Q: The target is a glutaredoxin family protein from unclassified Caldilineaceae: MSGNMQVVLFTKTNCQLCDAIKYELLDLQAEYAFEIHEEFVETDSNAQEDEQPGVPRVHFERDGRVILCLDYPVKQVELRRAVRAEMKDRSGRQP

The starting binder is a nanobody: EVQLVESGGGVVQPGGSLRLSCVASRINVRNHLMAWYRQTPGNQRDWLATIYSSGSIDYADSVKGRFTVSRDNAKNTVYLQMNSLRPEDTALYYCRDKLYQYWGQGTLVTVSS

What is the site like?

A: It is mostly beta strand, with the target's hydrophobic Val8 and Phe10 among polar Gln6 and His37 and acidic Glu38, Glu39 and Glu61. Loops add Glu42, Asp44 and Gln52. The structures, and the effect of every sequence change, are inferred by computation rather than measured. Numbering is sequential along each chain, with no antibody scheme. Each mutant is compared with the template, meaning the best design so far.

Q: Take L33R/S53D, in the binder's CDR1 and CDR2 loops. Stronger binder, weaker binder, or no change?

A: A weaker binder, by prediction. Neither the starting design nor this mutant has a reliable placement on the target, so contacts cannot explain why the two new charges fare poorly.

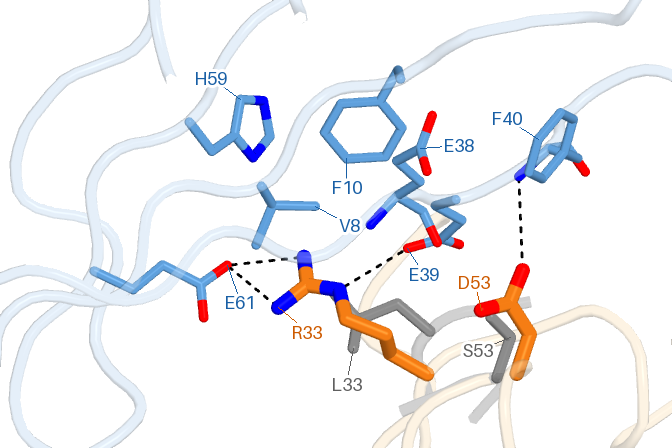
L33R/S53D near target Val8, Phe10 and Glu39, with old side chains gray, new ones orange and target residues blue. Dashes in these pictures mark polar contacts in a single prediction; a bond that most other predictions lack is treated as absent in the text.

Q: True or false: L99Q, in CDR3, would favor binding.

A: True, and the predicted gain is large. The binder now takes a defined position, with its Gln99 against the target's Phe10. Glutamine can lie along an aromatic ring while offering a polar tip, which may suit this mixed surface better than leucine does. This mutant becomes the template.

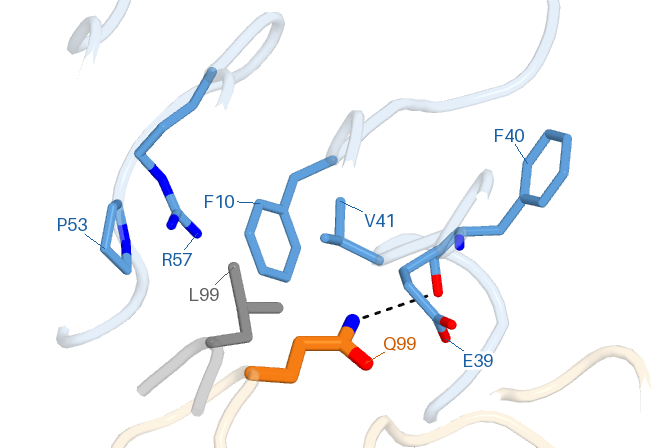
L99Q with target Phe10, Glu39 and Phe40.

Q: Does Y52H, in CDR2, improve binding, or is it a liability?

A: It is predicted to be a serious liability. The binder's Tyr52 rests against the target's His37, and with histidine there the complex is no longer well defined. The smaller, more polar ring may cover that patch poorly.

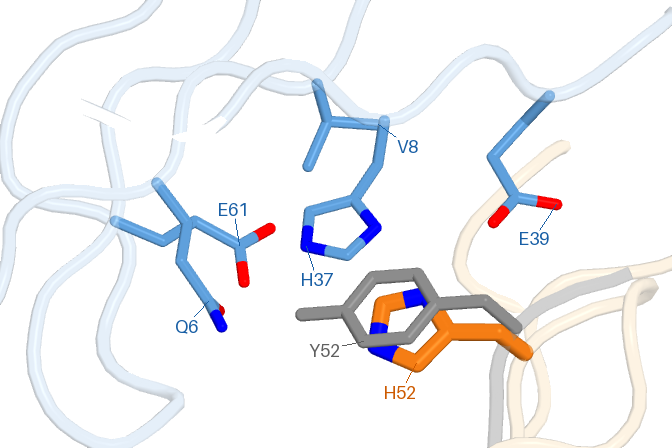
Y52H with target Gln6, Val8 and His37.

Q: Is L33F/Y52S worse at binding than the template?

A: Yes, it is modelled as far worse. The template's Leu33 lies against target Val8 and Glu39, and its Tyr52 against His37, whereas the mutant has no dependable placement. One replacement adds a ring and the other removes one, and this pair alone cannot apportion the loss.

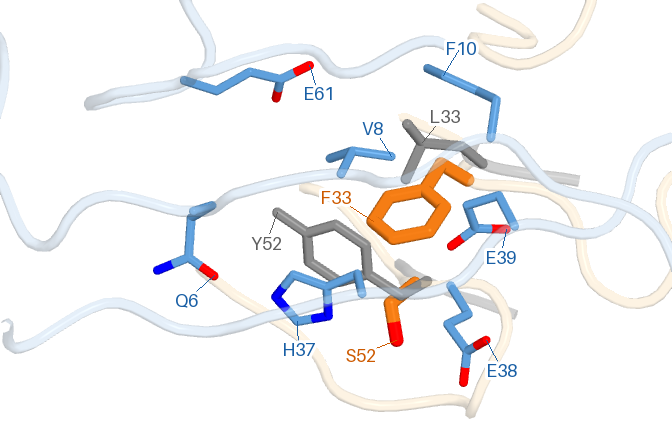
L33F/Y52S laid onto the template's pose, with target Val8, Phe10, His37 and Glu39.

Q: Does S53H/Q99I compromise recognition of the target?

A: Yes, predicted recognition is badly compromised, and no clear binding mode remains. The binder's Ser53 hydrogen-bonds to target Glu39 through both backbone and side chain, an arrangement that bulky histidine may disrupt. Isoleucine also removes the amide of binder Gln99 beside target Phe10. Either could be responsible.

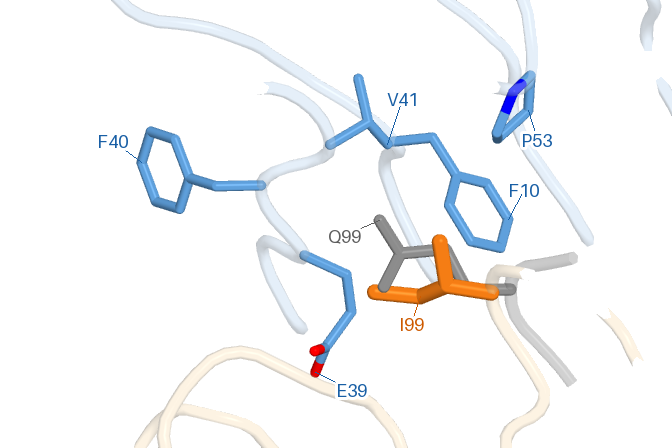
Q99I with target Phe10, Phe40 and Val41.

Q: Does N28Q/Y102D, in CDR1 and CDR3, show enhanced affinity over the template?

A: No, computed affinity is diminished. The binder's Asn28 only grazes target Asp44, as its Tyr102 does Glu51, and neither new residue keeps a consistent contact. Aspartate may be unwelcome near an acidic loop, though its effect is not isolated.

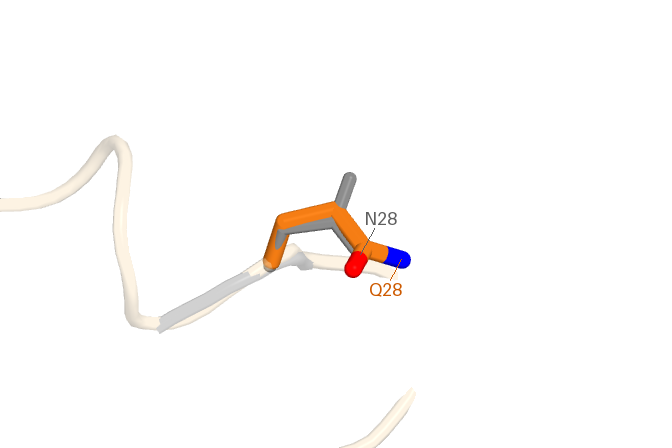
N28Q, with the old binder laid onto the new pose and no target residue close enough to draw.

Q: Where does I27V/S53D fall: stronger, weaker or unchanged?

A: Much weaker in the prediction, with no settled position on the target. In the template, CDR1's Ile27 merely brushes target Asp44 and Ala47, while Ser53 bonds to Glu39. The likelier cause is aspartate, which replaces a hydrogen-bond donor with a negative charge facing another.

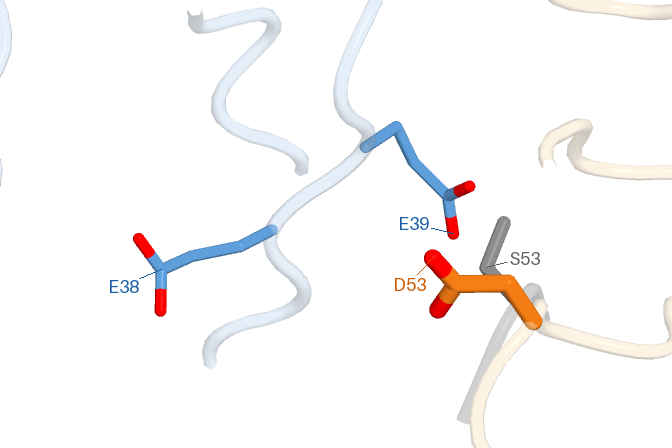
S53D laid onto the template's pose, with target Glu38 and Glu39.

Q: True or false: S53T/Q99Y would favor binding.

A: False; it is expected to disfavor binding strongly, and the placement becomes uncertain. Threonine keeps a hydroxyl, but its extra methyl could crowd the bonds to target Glu39. Tyrosine might be too large for glutamine's place against target Phe10. The two effects cannot be separated.

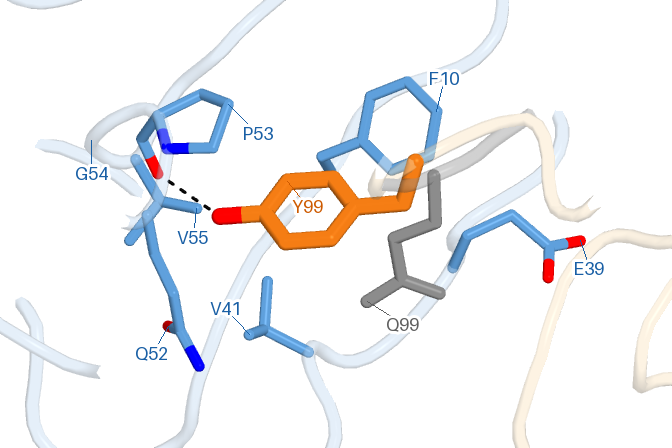
Q99Y with target Phe10, Val41 and Gln52.

Q: Is Y52F/Q99D an improvement or a liability?

A: A major predicted liability, leaving no trustworthy complex. Phenylalanine retains the ring that meets target His37. Aspartate shortens the side chain that meets target Phe10 and brings negative charge toward Glu39, making it the more suspect on chemical grounds.

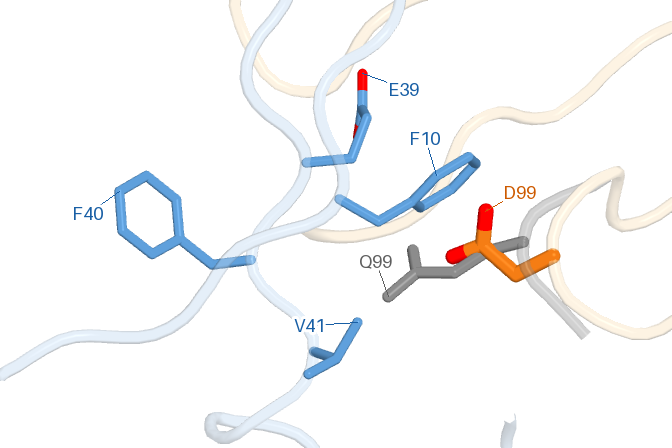
Q99D laid onto the template's pose, with target Phe10, Glu39 and Phe40.

Q: Is Y52R a worse binder than the template?

A: Yes, far worse by computation. The packing of binder Tyr52 on target His37 gives way to an unresolved interface. A positive charge might seem apt for an acidic site, but flexible arginine apparently cannot stand in for a six-membered aromatic ring.

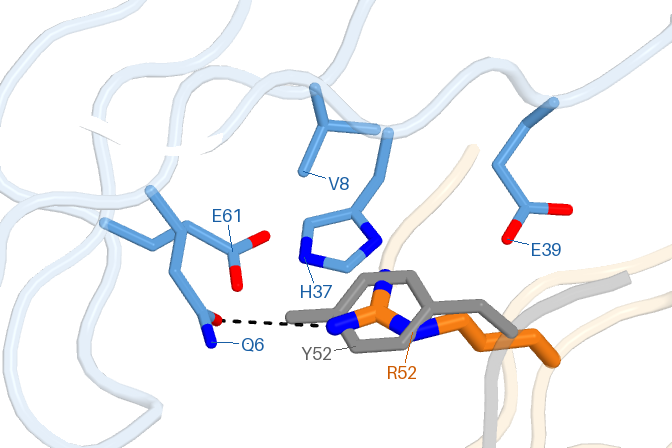
Y52R with target His37, Glu39 and Glu61.

Q: Does L33F/Y52F compromise recognition?

A: No, predicted recognition improves. The binder's Phe33 keeps leucine's contacts with target Val8 and Glu39 and also reaches Phe10. Its Phe52 still meets target His37 and adds Gln6. The rings plausibly cover the strands more fully, though neither earns the credit alone. Both appeared in earlier losing pairs, which casts suspicion on their partners there, Y52S and Q99D. The template now carries L33F/Y52F/L99Q.

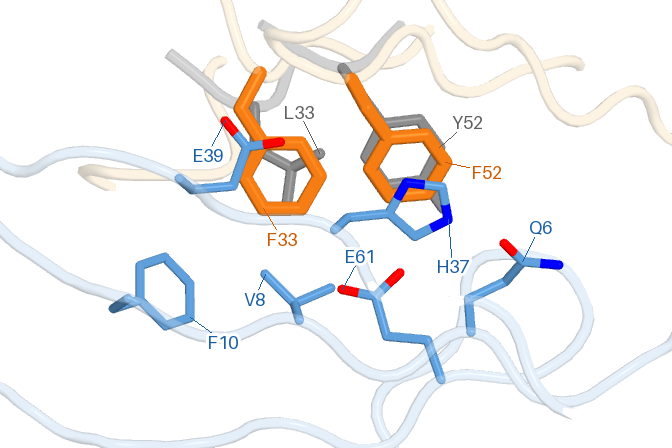
L33F/Y52F with target Gln6, Val8, Phe10 and His37.

Q: Does S53D on its own enhance affinity?

A: No, modelled affinity is sharply diminished. The hydrogen bonds from binder Ser53 to target Glu39 are lost along with any definite placement. Here aspartate alone suffices for the loss, probably because its carboxylate repels the glutamate and cannot donate a hydrogen bond as serine's hydroxyl does.

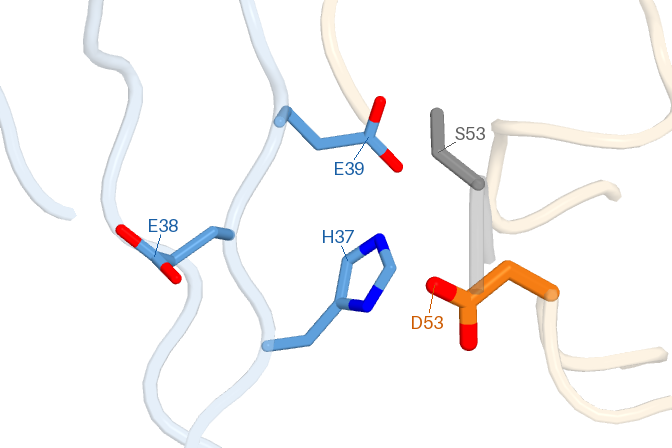
S53D with target His37, Glu38 and Glu39.

Q: Is S54G/Q99Y a stronger binder, a weaker one, or no different?

A: A much weaker one, as predicted by the calculations, with no reliable binding mode. In this template, Gln99 hydrogen-bonds to the backbone of target Phe40, which tyrosine is unlikely to do with the same geometry. CDR2's Ser54 has no lasting target contact, but its replacement may still contribute.

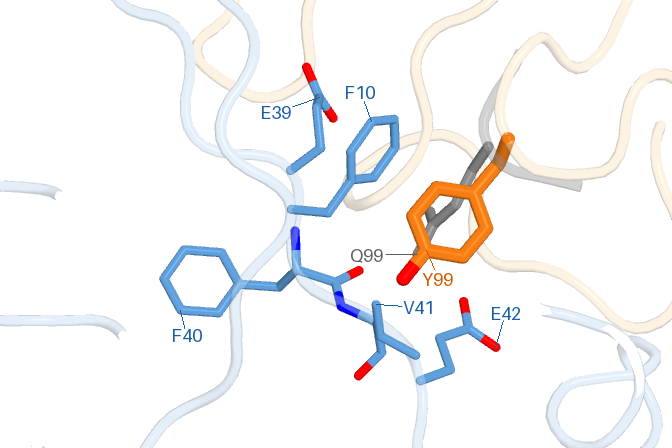
Q99Y laid onto the template's pose, with target Phe10, Phe40 and Glu42.

Q: True or false: V29R/Y100M, in CDR1 and CDR3, would favor binding.

A: True, predicted binding improves. The binder's Val29 has no stable contact, whereas Arg29 lies against target Glu42, where its positive charge may help. The binder's Tyr100 bonds to the backbone of Glu42 and touches target Ala47 and Gln52, while Met100 keeps only Gln52. The binder also shifts on the target, so the gain cannot be assigned to either replacement. Both join the template.

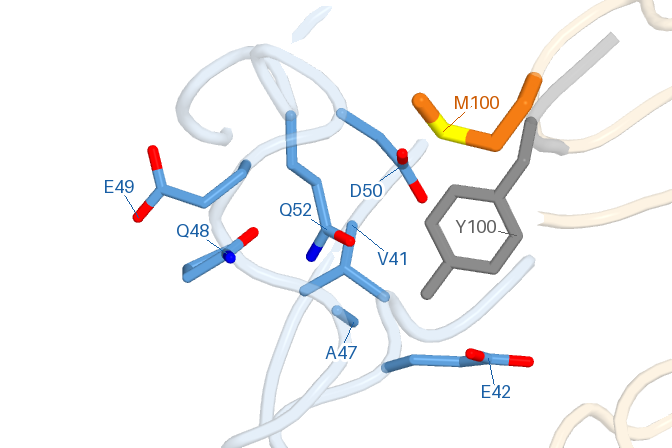
Y100M with target Glu42, Ala47 and Gln52.

Q: Does S54G alone improve binding, or is it a liability?

A: It is a large liability in the prediction. Neither serine nor glycine holds a contact with the target, and binder Asp58 even gains a hydrogen bond to target Gln6, so the contacts do not explain it. Glycine may loosen the loop carrying Phe52 and Ser53.

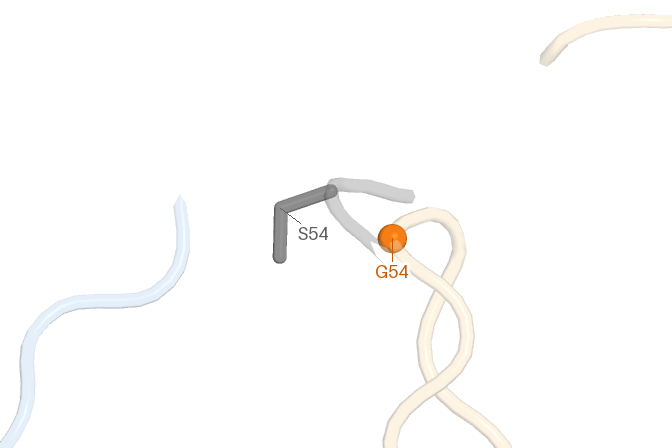
S54G, with no target residue close enough to draw.

Q: Is R29V/F33A worse at binding than the template?

A: Yes, it is expected to be far worse, and its position on the target is uncertain. Valine removes the arginine beside target Glu42, and alanine removes the ring covering target Val8, Phe10 and Glu39. Both losses could matter.

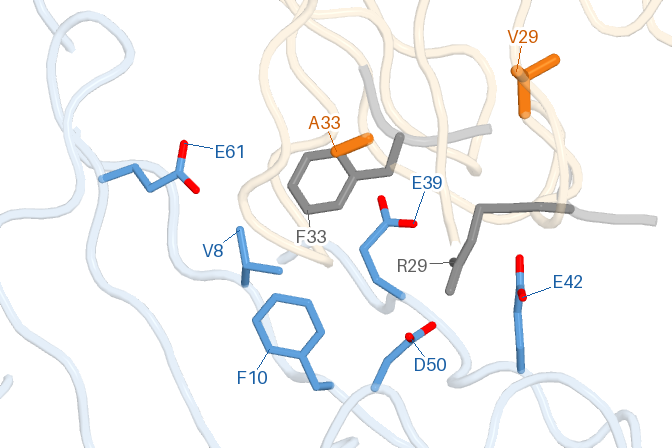
R29V/F33A laid onto the template's pose, with target Val8, Phe10, Glu39 and Glu42.

Q: Which design is best overall?

A: The one carrying V29R/L33F/Y52F/L99Q/Y100M. It has a confidently modelled interface and is predicted to bind far better than the start. Its sequence is: EVQLVESGGGVVQPGGSLRLSCVASRINRRNHFMAWYRQTPGNQRDWLATIFSSGSIDYADSVKGRFTVSRDNAKNTVYLQMNSLRPEDTALYYCRDKQMQYWGQGTLVTVSS

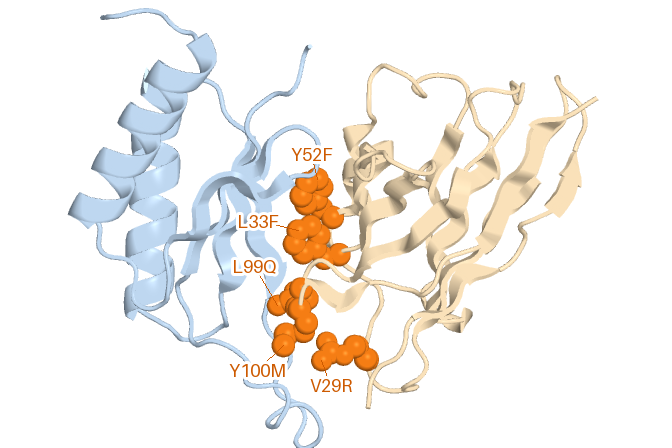
The whole final complex, with the target pale blue, the binder pale orange and the side chains that differ from the start as orange spheres.

Q: What does this target want from a binder?

A: The predictions favor aromatic rings over the strands: binder Phe33 on target Val8, Phe10 and Glu39, and binder Phe52 on Gln6 and His37. Beside them, they favor neutral polar side chains, with a small serine at 53 bonding to target Glu39 and glutamine at 99 against Phe10. That glutamine is the only gain traced to a single replacement.

Toward the target's loops, binder Arg29 and Met100 are favored as a pair, meeting Glu42 and Gln52. The binder's Lys98 forms a salt bridge with target Glu61. In the framework, Tyr37 bonds to the backbone of target Gly64, and Trp47 rests on Asp63 and Gly64. No mutant tests those three positions.

The predictions argue against aspartate at binder position 53, histidine or arginine at 52, and glycine at 54. Less certainly, since the evidence comes from paired replacements, they also disfavor shrinking 33 or 52, enlarging 53, or exchanging Gln99 for isoleucine, tyrosine or aspartate.